# Mutating a minibinder against cytochrome c

The target is cytochrome c from Flavobacteriaceae.

Target sequence: MCQVLIFISLSQIQMKKIFQIVTIICLTLSFLSCKNSEKSDTNLKDEVANPTEKKDLKEEVPQPDPATAKSIAAGESVYTQNCAVCHQKNGGGVPNLNPPLKGADYALGDKKPLINLLLKGSSEVPIKVNGQTYSNVMPSFSSLDDAQIANVLTYIRNSFSNNASAVEVSTVKEIRSTSD

Starting binder sequence: PREFFKKMKKKIKEEILRIISAIAFYIMMKVKRIEKRKKNKGGGSHSAEEFIIKILKKILKYLAEIVEALLEA

Computed backbone of the complex, before any changes:
């Protein structure tokens, strides 16, 4: 009886792992078949977003100065390539796994702890996220140069309905030189 | 039976999100390790490392799209 129970338990563990792997593969293949007919990448990006929303002068939203606007645009590219996979395009993160950036005190507060978080990752720079725990550790982004870090943090602090001061390249350079 | 399937569907979605997010984290860590090594060396197997990074970043893009779709569903 004990040998049969051990055999059943080992089978169940292997089946669970196989099901998880198969589920991931099936989902990716289904999404590739259904979504990757080349319709979503080319049609929505340039023609709809640019002319309609930017011509809308109904609201007098304070415009950032030209230098800040340039930094936000450069930071969006850095965010898309390095951050969006975990924090999502909308800055909302993933529940219980990756913390949100929208309205997050750690992202909108003091620049020095935030810059150190990117340089060292969250295993060395623990943060509290609105009283919530998130199980994933953020990796170090020390491979990004000072301009990339300044620009992505400026983007984060001024996107997702956030409104906070820009991060200067000189501030990143100073903090990196003292953290090394 | 309908409530059971709804509950099971939600649990499966949450498990898929956990697995995909773990894979994305692992791939991002690998990309950042390679990029840091390239920055420190200044040369070496430059084209092979660039090819590997390019593939890994493409996989990250697809994983991000899947996570976005699952969160909206």
């Amino acid at each position: 009886m004990c040998q049969v129970l051990i055999f059943i338990s080992l089978s169940q563990i292997q089946m669970k792992k196989i099901f998880q792997i198969v589920t991931i593969i099936c989902l990716t293949l289904s999404f590739l078949s259904c979504k990757n007919s080349e319709k979503s990448d080319t049609n929505l990006k340039d023609e709809v977003a640019n002319p309609t929303e930017k011509k809308d002068l109904k609201e007098e939203v304070p415009q950032p100065d030209p230098a800040t606007a340039k930094s936000i645009a450069a930071g969006e590219s850095v965010y898309t390539q390095n951050c969006a996979v975990c924090h999502q395009k909308n800055g909302g993160g993933v529940p219980n796994l990756n913390p949100p950036l929208k309205g997050a005190d750690y992202a909108l507060g003091d620049k020095k702890p935030l810059i150190n978080l990117l340089l060292k990752g969250s295993s060395e720079v623990p943060i509290k996220v609105n009283g919530q725990t998130y199980s994933n550790v953020m990796p170090s982004f020390s491979s990004l140069d000072d301009a990339q870090i300044a620009n992505v943090l400026t983007y984060i602090r001024n996107s997702f309905s956030n409104n906070a001061s820009a991060v200067e390249v000189s501030t990143v350079k100073e903090i990196r030189s003292t953290s090394d | 039976p309908r409530e059971f399937f709804k509950k099971m569907k939600k649990k499966i979605k949450e498990e898929i999100l956990r697995i995909i997010s773990a894979i994305a984290f692992y791939i991002m860590m690998k990309v950042k390790r390679i990029e840091k090594r390239k920055k420190n060396k200044g040369g070496g197997s430059h084209s092979a490392e660039e090819f590997i990074i390019k593939i890994l970043k493409k996989i990250l893009k697809y994983l991000a799209e899947i996570v976005e779709a699952l969160l909206e569903a």

Every structure and outcome here comes from computational prediction, and none from measurement.

## M29F

What happens when M29F puts an aromatic ring in place of a flexible methionine on the binder's first helix?

Result: The candidate ranks about level with the starting design, which remains the parent sequence, the best design so far. Both side chains rest against target P139. The pose shifts, bringing binder F25 against target N136 and binder K39 against target S143, with no net benefit.

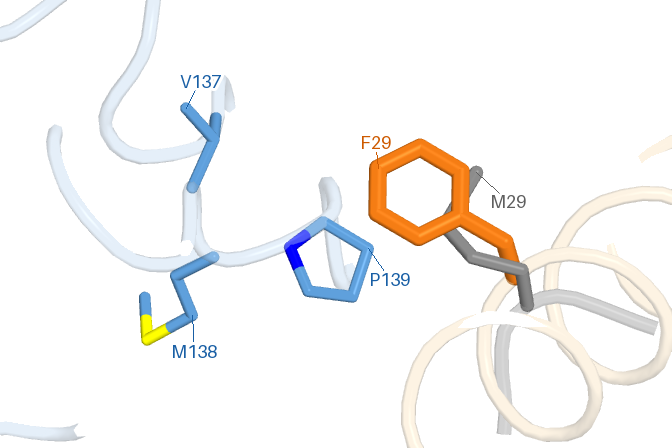
M29F beside target V137, M138 and P139, with the old side chain gray, the new one orange and target residues blue. Here and below, any dashes link polar atoms that lie close in one sampled model; the discussion ignores those that don't recur across predictions.

## K57R

Does K57R, which exchanges one positive side chain for another on the second helix, make a difference?

Result: The modelled interface improves, and K57R enters the parent sequence. Lysine only grazes target Q81, whereas arginine hydrogen-bonds to the Q81 backbone and to target N82. Its longer reach and several hydrogen-bond donors probably let it span both partners.

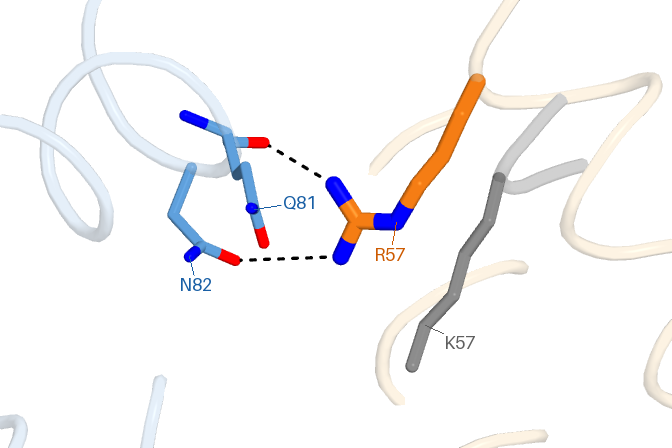
K57R with target Q81 and N82.

## Y62H

How does the second helix respond to the smaller ring of Y62H?

Result: The ranking hardly moves, so Y62 stays. Tyrosine has no consistent target contact in this parent sequence, and histidine merely brushes target L29.

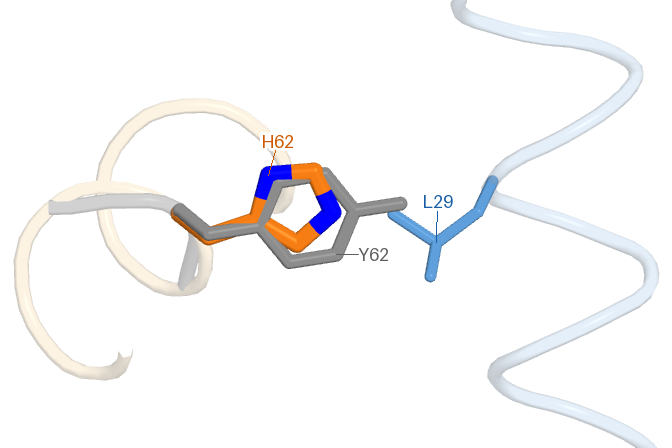
Y62H near target L29, with the old binder superimposed on the new pose.

## K32Q

What follows when K32Q replaces a positive charge on the first helix with a neutral amide?

Result: This candidate is expected to be a much stronger binder and becomes the parent sequence. Glutamine keeps lysine's hydrogen bond to target N82 and its packing against target F141, while adding a hydrogen bond to target S143. Binder F25 also gains contact with target M138. An amide can both donate and accept hydrogen bonds, which may suit a site with two uncharged polar partners.

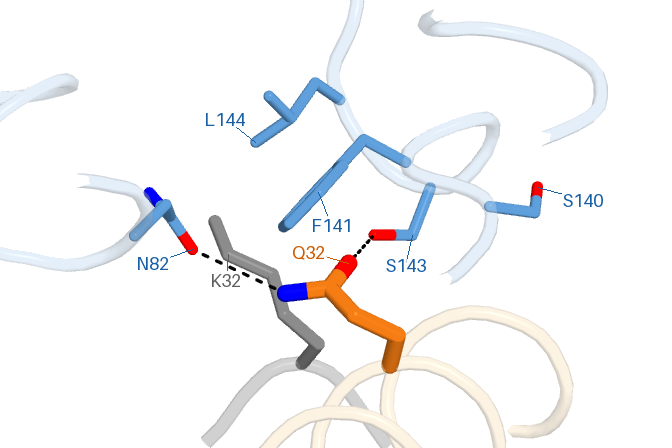
K32Q among target N82, F141 and S143.

## Q32H

How does a polar ring compare with that amide in Q32H?

Result: The two rank about equally, and Q32 is retained. Histidine likewise bonds to target N82 and S143 and lies against F141. In a shifted pose it also reaches target L144, while binder A24 meets target V85. The shared hydrogen bonds seem to matter more than the extra packing.

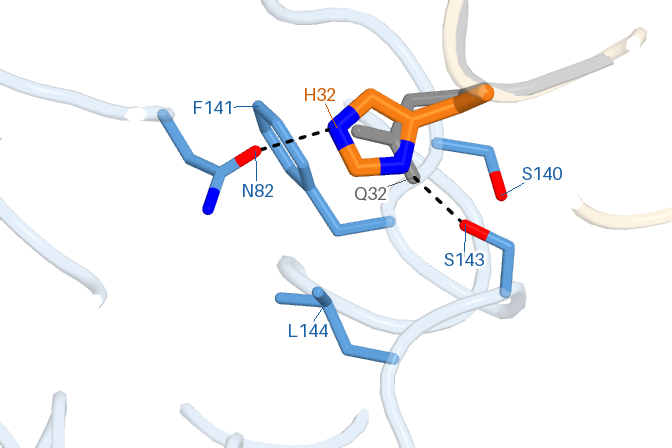
Q32H with target N82, F141, S143 and L144, the old binder overlaid on the new pose.

## E35R

What does reversing a charge on the first helix with E35R do?

Result: The modelled interface deteriorates, so E35 stays. Glutamate only skims target S143, while the new arginine hydrogen-bonds to target N82. Binder R57 loses its bonds to N82 and the Q81 backbone, forming a different bond to Q81, and binder F25 leaves target M138. The new contact may come at the expense of more useful ones.

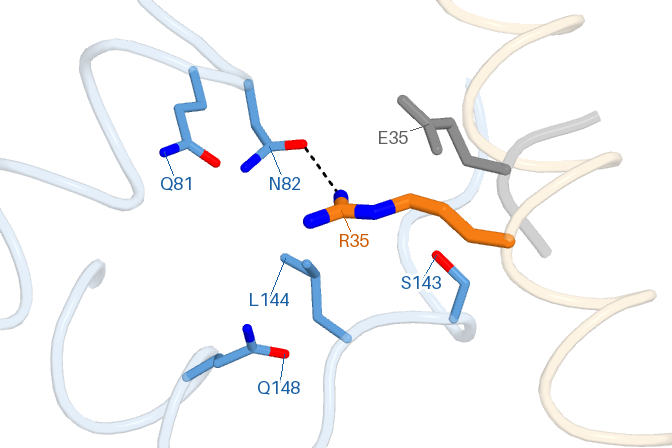
E35R with target Q81, N82 and S143.

## F25W

How does the design fare when F25W enlarges an aromatic side chain on the first helix?

Result: It ranks far worse, and the mutation is dropped. Phenylalanine lies across target V137, M138 and P139. Tryptophan instead sits against N136 and V137 and hydrogen-bonds to the V137 backbone. Binder I16 and M29 gain contacts with target I25 and P139, respectively, but binder M28 loses P139 and binder L71 loses target V94. Accommodating this ring appears to disturb packing elsewhere.

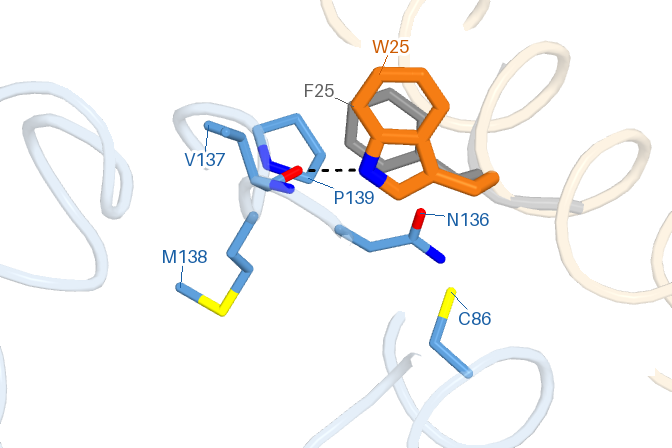
F25W beside target N136 through P139, with the old binder placed on the new pose.

## L60F

Does L60F, trading leucine for a larger hydrophobic residue on the second helix, help or hurt?

Result: It is expected to hurt greatly, and L60 remains. Leucine nestles against target V85, but the phenylalanine candidate cannot be placed reliably on the target. Crowding is plausible, though there are no dependable new contacts to confirm it.

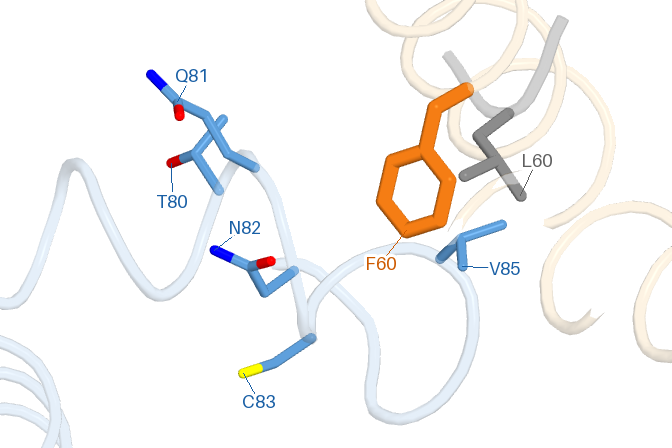
L60F with target Q81, N82 and V85.

## F25T

What if F25T replaces the first-helix ring with a small, branched, polar side chain?

Result: Little changes in the ranking, and the parent sequence keeps F25. Packing against target V137, M138 and P139 gives way to glancing contacts with C86, N98, N136 and V137. The ring is apparently dispensable despite the surface it covers.

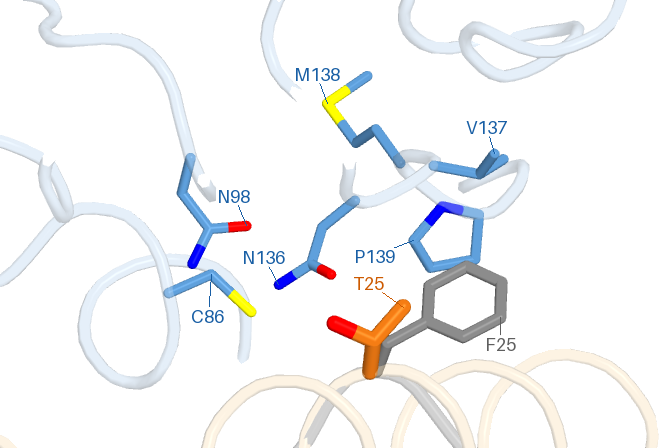
F25T among target C86, N98 and N136 through P139.

## E35Q

What comes of E35Q, which removes a charge while roughly preserving shape?

Result: The candidate ranks worse and is set aside. Both residues make only slight contact with target S143, but the pose shifts, separating binder F25 from target M138 and binder M28 from target P139. Since arginine also does worse here, the negative charge may help indirectly, perhaps by balancing nearby positive residues on the binder.

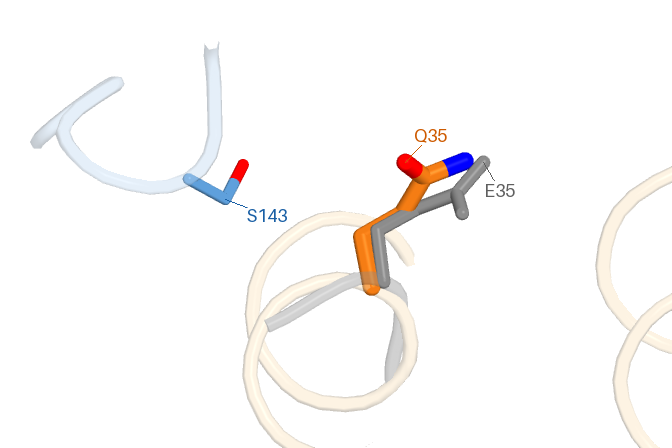
E35Q near target S143, with the old binder aligned to the new pose.

## R57S

How does a short polar side chain serve on the second helix in R57S?

Result: The modelled interface deteriorates sharply, so R57 is kept. The hydrogen bonds to target N82 and the Q81 backbone vanish, and serine finds no lasting partner. Binder V67 gains target Q88, but binder F25 loses target V137 and M138, and binder M28 loses target P139. Together with lysine's showing, this suggests the position benefits from both reach and multiple donors.

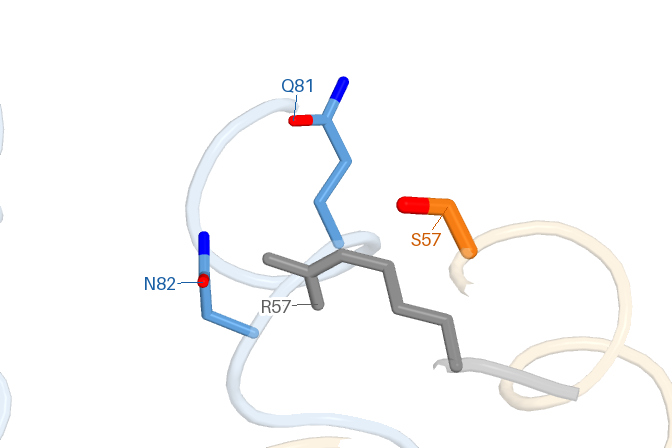
R57S with target Q81 and N82.

## L17A

What is the effect of trimming a first-helix leucine with L17A?

Result: A much weaker binder is predicted, and L17 stays. Leucine only lightly touches target L97, and alanine has no regular contact. The pose shifts: binder K39 bonds to the target S142 backbone and binder L71 meets target P95, while binder M28 leaves target P139. Leucine's own contact does not explain so large a loss, though it may support the binder's fold.

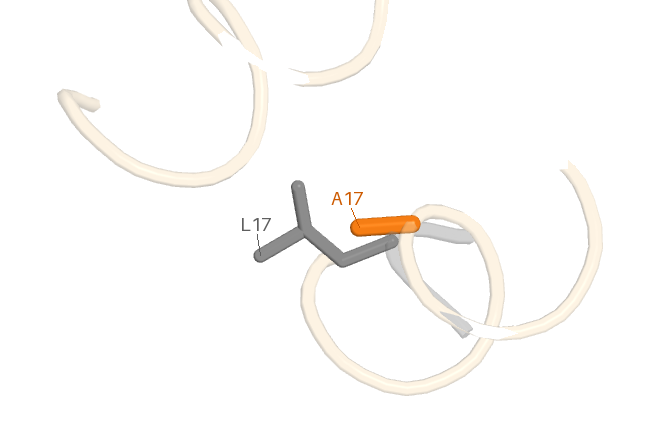
L17A with the old binder overlaid on the new pose and no target residue near enough to draw.

## F25I

How does F25I, which brings a branched hydrocarbon to the first helix, compare with phenylalanine?

Result: It ranks better, and F25I joins K57R + K32Q in the parent sequence. Isoleucine contacts target N136 in place of V137, M138 and P139. The pose shifts, and binder M29 settles against P139. A compact, nonpolar side chain may let the helix seat more favorably, an advantage that polar threonine does not show.

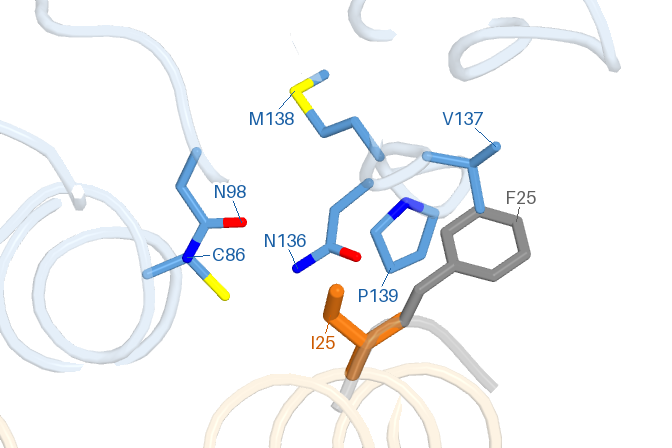
F25I beside target N136 through P139.

## I25H

What happens when I25H puts a polar ring at the same binder position?

Result: The candidate ranks far worse, leaving isoleucine in place. Histidine keeps contact with target N136, adds V137 and hydrogen-bonds to its backbone. As the pose shifts, binder M28 loses target P139, binder K36 loses its bond to target S142, and binder K39 swaps a backbone bond at target S143 for one at S142. Tryptophan also bonds to the V137 backbone and fares badly, so that bond may hold the helix in an unfavorable position.

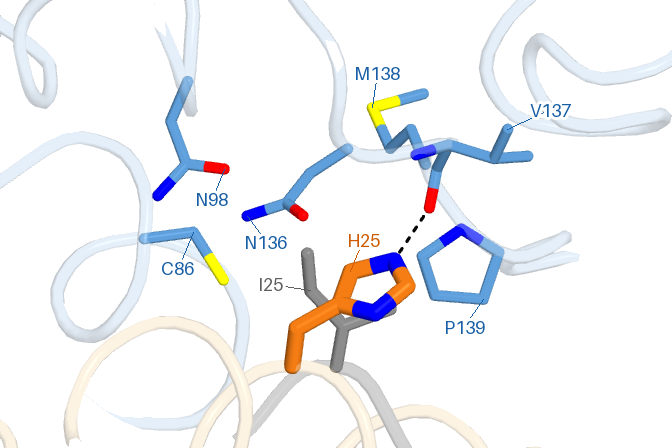
I25H beside target N136 through P139.

## Q32G

What does removing a first-helix side chain altogether with Q32G do?

Result: The mutation is expected to hurt badly and is not carried forward. Glycine lacks the bonds to target N82 and S143 and the packing against F141, retaining only a faint contact with S143. In the shifted pose, binder A24 and M28 meet target V85 and binder R57 leans on target Q81, but binder M28, M29 and K39 lose packing against target N82, P139 and S143, respectively. The missing polar bridge is a likely cause, and glycine may also loosen the helix.

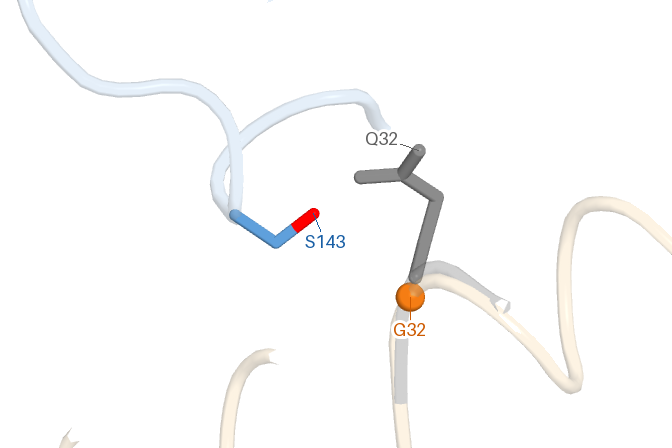
Q32G near target S143, with the old binder superimposed on the new pose.

## A73L

Does adding hydrophobic bulk at the binder's last residue with A73L matter?

Result: The ranking is essentially unchanged, and A73 stays. Neither side chain engages the target consistently from this terminal loop.

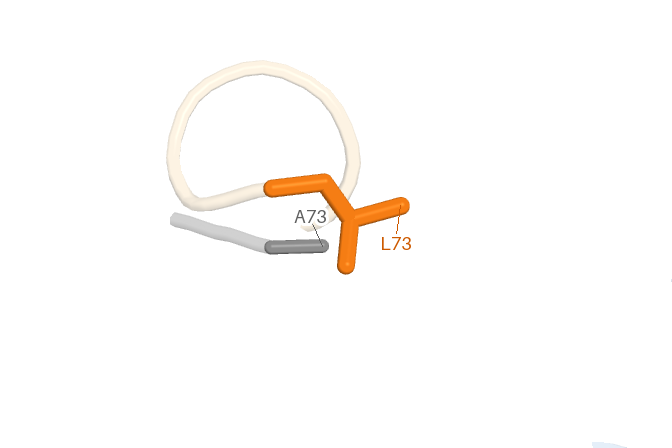
A73L, with no target residue close enough to show.

## What the target wants from a binder

The best design overall carries F25I + K32Q + K57R. It ranks far better than the start, and its interface is predicted with confidence.

Final binder sequence: PREFFKKMKKKIKEEILRIISAIAIYIMMKVQRIEKRKKNKGGGSHSAEEFIIKILRKILKYLAEIVEALLEA

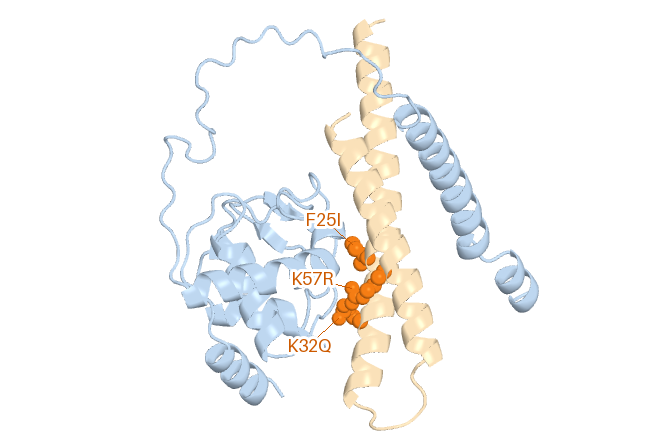
The final complex, with the target pale blue, the binder pale orange and the side chains of F25I + K32Q + K57R as orange spheres.

The predictions favor a hydrogen-bond network around target N82. Glutamine or histidine at binder position 32 links it to target S143, and arginine at binder position 57 links it to the target Q81 backbone. Binder K36 and K39 extend the polar contacts to target S142 and S143.

Around that network, the predictions favor nonpolar side chains of moderate size: isoleucine at binder position 25 against target N136, and leucine at 60 against target V85. Binder M28 and M29 cover target P139, and binder L71 rests on target Q88 and V94. Binder L17 and E35 appear worth keeping despite their scant direct contact.

The models argue against tryptophan or histidine at binder position 25, phenylalanine at 60, very short side chains at 17, 32 or 57, and loss of the negative charge at 35. They also caution against judging a new hydrogen bond in isolation: every candidate seen to lose the contact between binder M28 and target P139 ranks worse, even when it gains bonds elsewhere.